Q: What surface of the target does this binder cover?

A: A largely hydrophobic stretch of the DNA repair protein RadC from Desulfacinum hydrothermale: its N-terminal tail, two helices and the loop between them. The binder is a 65-residue, three-helix minibinder. Every structure and binding outcome here comes from computation rather than experiment.

Q: The target sequence is: MNYFSESQLKVLEEAMTILEEAAQYGSNALLLNNPATASSYFMMRLAHREQEVFAVAFLDAKNRLIECRDMFFGTVDSSRIYIREVIRTALLLNARSIIAAHNHPSGDPEPSEQDMKITEDLKKACLLLDIRLLDHIVVGCNRVVSLTKEGLLYGAVA

The starting binder, our initial parent sequence, is: DFIEFIKKVVEPIKEVIKNIPKFGYLYIIARALLKAETEEELINYILIIILALREVLEEYKRENS

In silico complex, binder last:
Amino acid sequence: MNYFSESQLKVLEEAMTILEEAAQYGSNALLLNNPATASSYFMMRLAHREQEVFAVAFLDAKNRLIECRDMFFGTVDSSRIYIREVIRTALLLNARSIIAAHNHPSGDPEPSEQDMKITEDLKKACLLLDIRLLDHIVVGCNRVVSLTKEGLLYGAVA
Amino acid sequence: DFIEFIKKVVEPIKEVIKNIPKFGYLYIIARALLKAETEEELINYILIIILALREVLEEYKRENS
Repeated sequence: MNYFSESQLKVLEEAMTILEEAAQYGSNALLLNNPATASSYFMMRLAHREQEVFAVAFLDAKNRLIECRDMFFGTVDSSRIYIREVIRTALLLNARSIIAAHNHPSGDPEPSEQDMKITEDLKKACLLLDIRLLDHIVVGCNRVVSLTKEGLLYGAVA
Repeated sequence: DFIEFIKKVVEPIKEVIKNIPKFGYLYIIARALLKAETEEELINYILIIILALREVLEEYKRENS
């Protein structure tokens, strides 16, 4: 399918060249320090995926991205999401915080009950090990839900 | 100045892909970049939009090769 005319393709390619040059004058580390930036990053990573992917961004003490991994594939539930593997990876990378994300191929980013359950369990496991779960981002079709922005991750004050 | 220069570069990207649902994620990222108010925010979005553009161009090549 031809999405772009020749002139449109040239626009995109020229913009990419300029942006790549501009990136050389800034920090080489991606900073994921707020829901808007994290949402944009995971939308880029996950919005086009045809199957459910559970990805984790592992961050240093300054919320700079160490590594992002697509860790689990298929429907989010306790049989596919292995919290111990997320924690093991965070410790091996010396991550101080993480951001979890997954997509809904249906296009609707509304968190399911299973999404909320996994998030709570992951939050508890991280807390015990002095790792901060900063957010869980659910990616739909051109829409995203940040649980932190919605007050669903740390909204209940004890 | 730098912020406005980059925004002039990104605006055409937004216009090229605004009506292509498959690449809606690039449209949304471009809009977010255009709202950036600091160089730190802008640099982050530059890094993200480069990755998004690369994905769009690679998908286009896969479908037209």

In the first trial, does E40D/N44D/I46F damage binding?

A: It does; predicted binding suffers badly. In binder helix 3, E40 and N44 rest against target L31, and N44 hydrogen-bonds to its backbone. The aspartates lose these contacts, although D44 meets target T37 and F46 adds target A22. Releasing the loop may be the cost, but no change is tested alone.

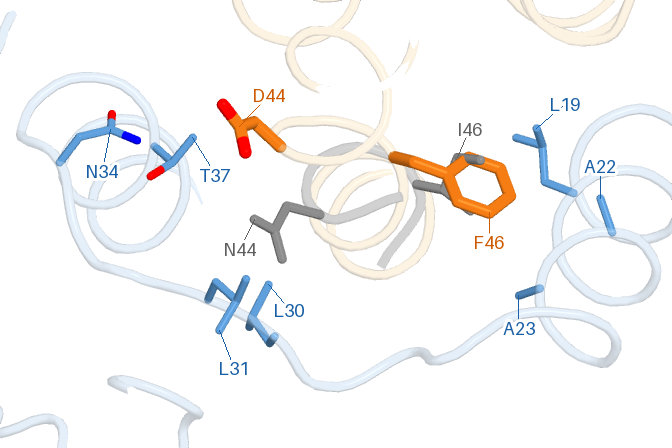
N44D and I46F near target L19, A22, L31 and T37, with old side chains gray, new ones orange and target residues blue. The close-ups each come from a single predicted structure, whose polar contacts are dashed; only those that persist from model to model count as bonds in the text.

Q: What's the binding verdict on I46L/I49Y/E63I?

A: Unfavorable: weaker predicted binding. L46 still touches target L19 and A23, and Y49 leans on L19. However, I63 cannot make the glutamate's hydrogen bond to target Y3, and binder N64 loses its bond to the target M1 backbone. A looser hold on the tail may outweigh the added packing.

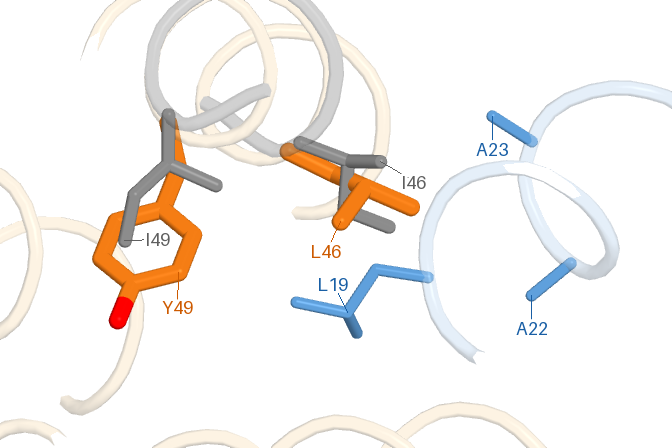
I46L and I49Y beside target L19, A22 and A23.

Q: What happens to binding in the I28L variant?

A: It likely stays put. Either side chain at this helix 2 position lies against target M43 and N142, so the two isomers seem interchangeable here. The parent sequence keeps I28.

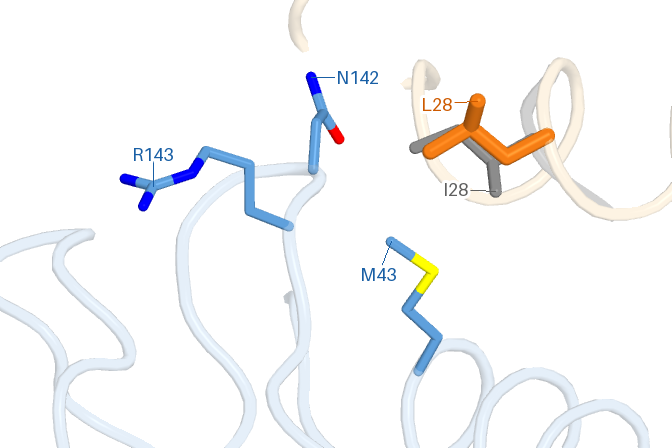
I28L beside target M43 and N142.

Q: Assess whether I48L damages binding.

A: It does; modelled binding suffers. From helix 3, I48 contacts target L30, S40 and Y41. Leucine loses S40, and binder helix 2 loses contact with target A47 and N142, despite gains elsewhere. Shape apparently matters here as well as hydrophobicity.

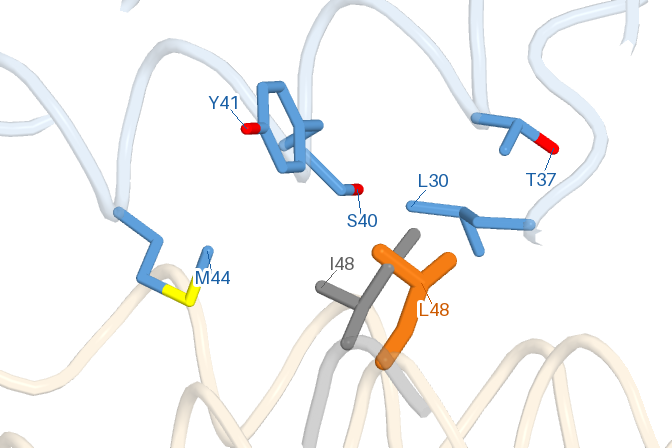
I48L among target L30, S40 and Y41.

Q: What's the verdict on F5Q/F23N/I50F?

A: Unfavorable: much weaker predicted binding. F5 in binder helix 1 covers target I18, while F23 in the following loop covers target Y3 and F4. Neither polar replacement holds a steady contact. F50 adds target M16, but that probably cannot repay the lost aromatic packing.

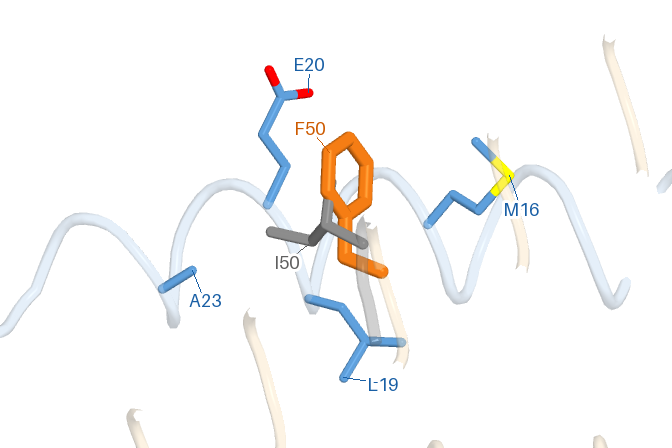
I50F beside target M16, L19 and E20.

Q: What happens to binding with L47K?

A: It likely goes up. The helix 3 leucine only packs against target L30. Lysine preserves that contact and adds hydrogen bonds to the backbone of target S27 and A29. A hydrocarbon stem tipped with an amine plausibly suits a loop offering both a greasy side chain and free carbonyls. L47K joins the parent sequence.

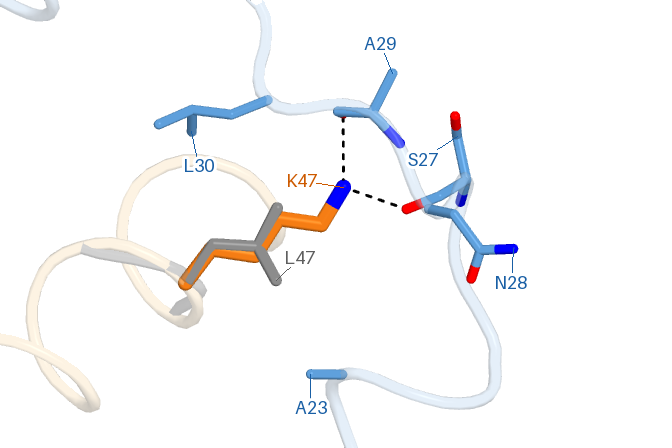
L47K beside target S27, A29 and L30.

Q: Does P21F/I48V/Y60F damage binding?

A: It does; predicted binding falls sharply. F21 in the binder loop reaches target C141, but the smaller V48 loses target L30. F60 retains the tyrosine's packing against target N2, Y3, F4 and L9, though it lacks the hydroxyl. These modest contact differences don't fully explain so large a drop.

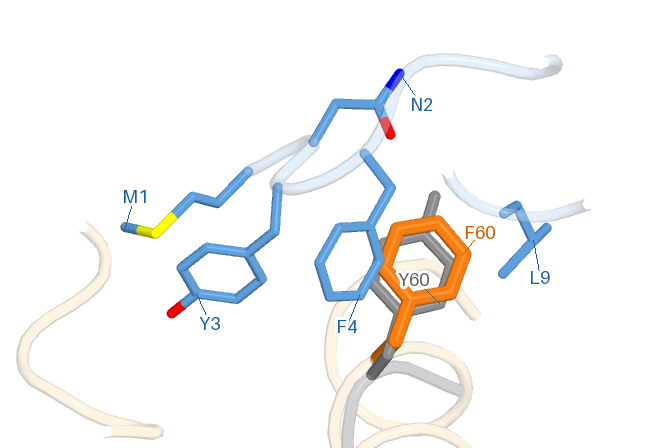
Y60F among target N2, Y3, F4 and L9.

Q: What's the binding verdict on K47M/A52S/Y60I?

A: Unfavorable: weaker computed binding. M47 lies against the target loop without lysine's hydrogen bonds, S52 only grazes target M44 where alanine packed, and I60 retains only target F4 of the tyrosine's partners. Each loss could contribute.

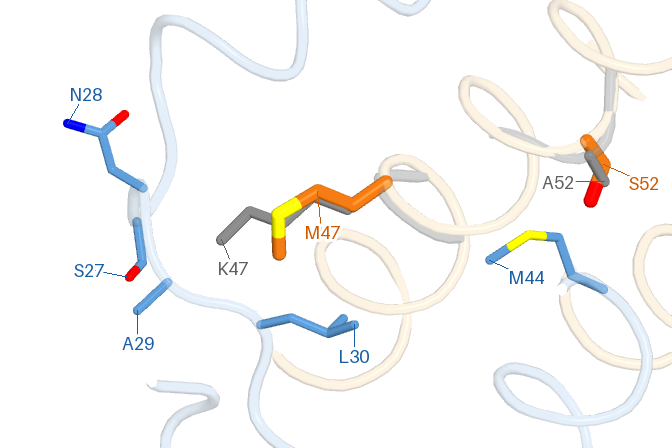
K47M and A52S with target S27, A29, L30 and M44.

Q: What happens in the Y25N variant?

A: Binding likely goes down a long way. Binder Y25, in helix 2, lies across target M43 and A47, whereas the short asparagine reaches only M43. Binder E55 also stops packing against target H48.

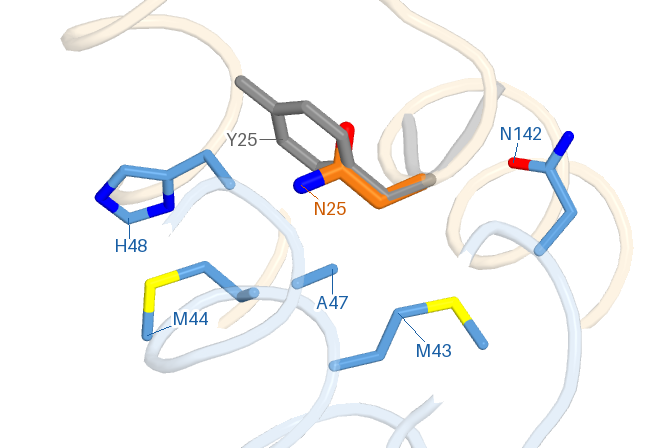
Y25N near target M43, A47 and H48.

Q: Assess whether Y25Q damages binding.

A: It does; predicted binding suffers heavily. Glutamine touches both target M43 and A47, as tyrosine does, though binder E55 again loses its packing with target H48. Reach alone seems insufficient: both trials suggest that this patch prefers a broad aromatic ring to a polar amide.

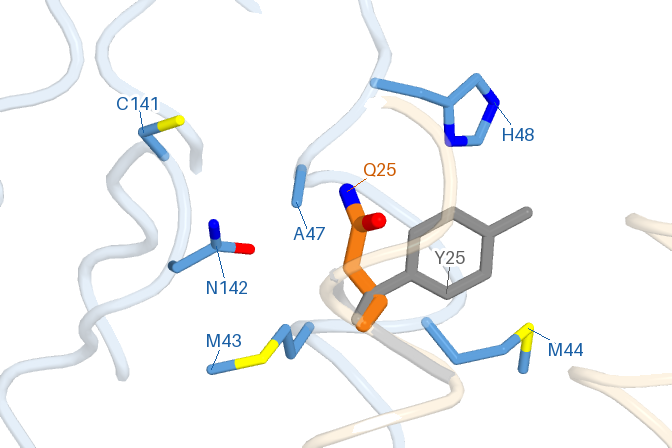
Y25Q near target M43, A47 and H48.

Q: What's the verdict on I13M/I46L/I48M?

A: Unfavorable: far weaker modelled binding. M13 in helix 1 keeps target L12 but loses A15, while L46 adds target A22 and M48 adds target T37. Elsewhere, contacts with target N2, M44 and A47 drop away. The new shapes may disturb the wider fit.

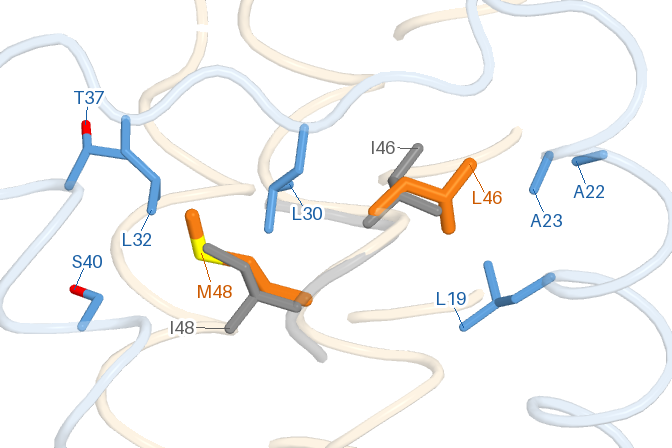
I48M and I46L with target L19, A22, L30 and T37.

Q: What happens to binding with L51F?

A: It likely goes down. Leucine and phenylalanine both sit against target M44 from helix 3, so the contacts don't explain the decline. The rigid ring may simply fit less well.

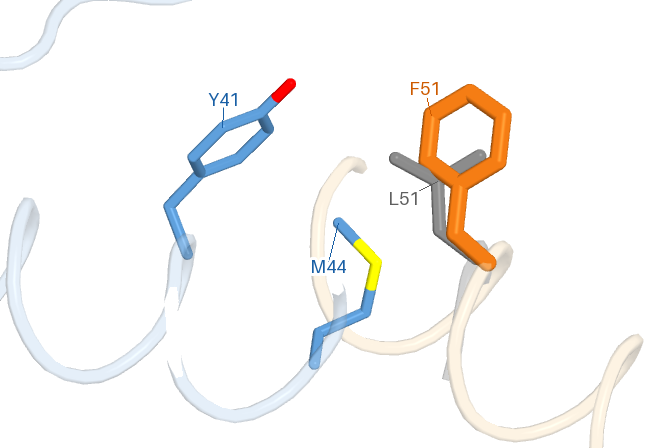
L51F beside target Y41 and M44.

Q: Does I28L damage binding now that the parent sequence carries K47?

A: It doesn't; predicted binding is about the same. Leucine again preserves the contacts with target M43 and N142, and I28 stays.

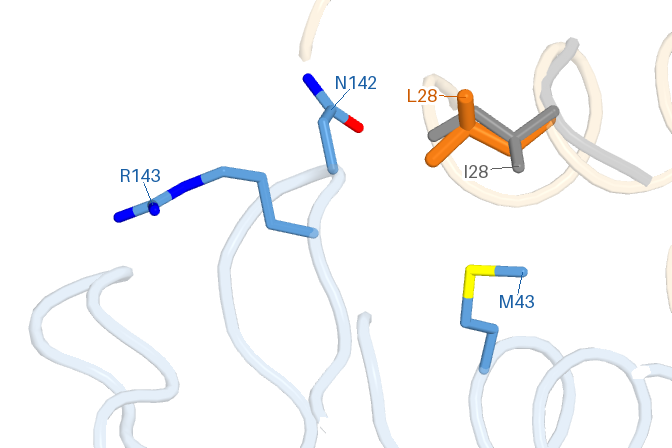
I28L with target M43, N142 and R143.

Q: What's the binding verdict on F2W/R54Q/E55M?

A: Unfavorable: much weaker expected binding. Q54 gives up arginine's salt bridge to target E20 and its packing against target M16. M55 touches target M44 and H48 but loses the hydrogen bond to H48, and W2 in helix 1 trades target A22 for the target's own Y25. The broken charge pair is a plausible cause, though it isn't isolated.

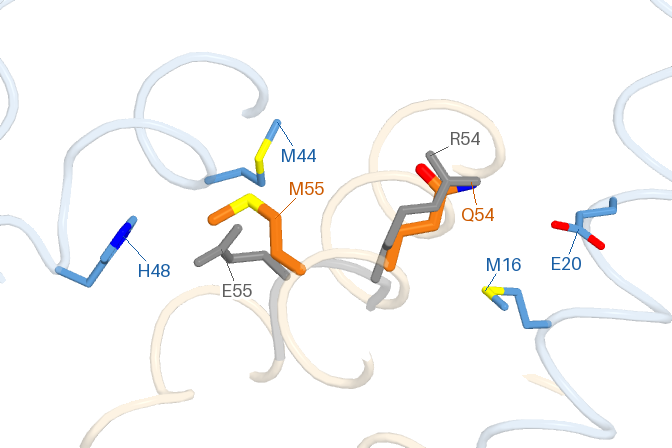
E55M and R54Q with target M16, E20, M44 and H48.

Q: What happens in the I50E/L51R/E63R variant?

A: Binding likely drops steeply. Binder I50 rests against target L19 and E20; glutamate touches more residues but puts a negative charge beside E20, which probably repels it. R51 brings a charge against hydrophobic target M44, and R63 keeps the hydrogen bond to target Y3 without the packing. Some helix 1 contacts shift too.

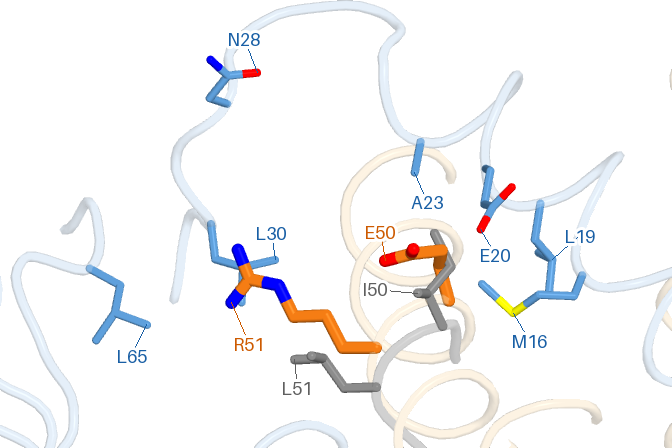
I50E and L51R with target M16, L19, E20 and A23.

Q: Assess whether A32E/N44S/E55Q damages binding.

A: It doesn't; predicted binding improves. E32 in helix 2 only brushes target S40, as alanine does. S44 loses asparagine's packing against target L31 but keeps the bond to its backbone. Q55 leaves target H48 to pack against target M44 and hydrogen-bond to its backbone. Binder E40 and Y45 also gain contacts with target L31 and T37, respectively. The new backbone bond may help, but the credit belongs to the set, and all three changes enter the parent sequence.

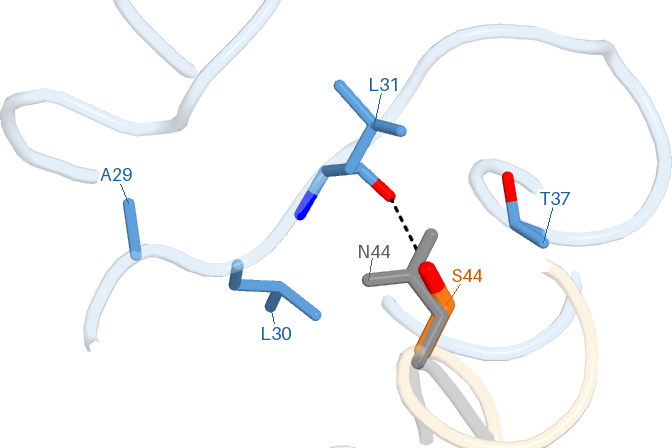
N44S near target L30, L31 and T37.

Q: Which design comes out best overall?

A: The starting binder with A32E/N44S/L47K/E55Q. It is predicted to bind better than the start, and its interface is modelled with confidence.

Its sequence is: DFIEFIKKVVEPIKEVIKNIPKFGYLYIIARELLKAETEEELISYIKIIILALRQVLEEYKRENS

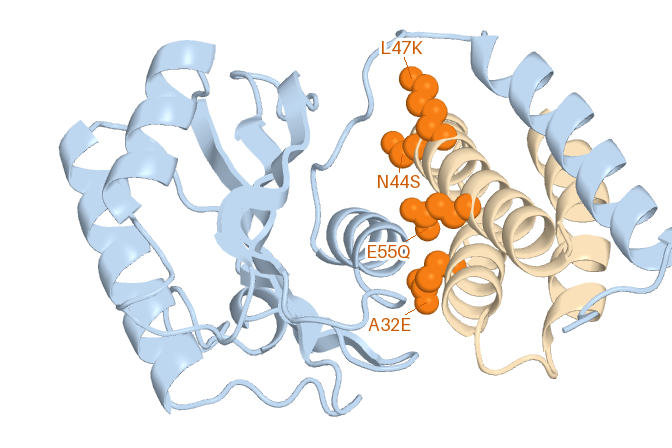
The final complex, with the target pale blue, the binder pale orange and side chains that differ from the start as orange spheres.

Q: So what does this target want from a binder?

A: The predictions favor a close-fitting hydrophobic face. Binder F5, I13, I46 and I50 cover the target's first helix, aromatic F23 and Y60 hold its tail, and Y25 covers target M43 and A47. Single changes give the clearest support to tyrosine at binder position 25, isoleucine at 48 and leucine at 51, while 28 accepts isoleucine or leucine.

Around that face, they favor polar side chains that reach the target's backbone, above all K47. Grouped changes also point to S44 and Q55 as backbone partners, R54 opposite target E20, and E63 beside target Y3.

They disfavor replacing interface aromatics with amides, putting an acid near target E20, giving up hydrogen bonds to the target loop, and reshaping well-packed side chains just to touch more residues.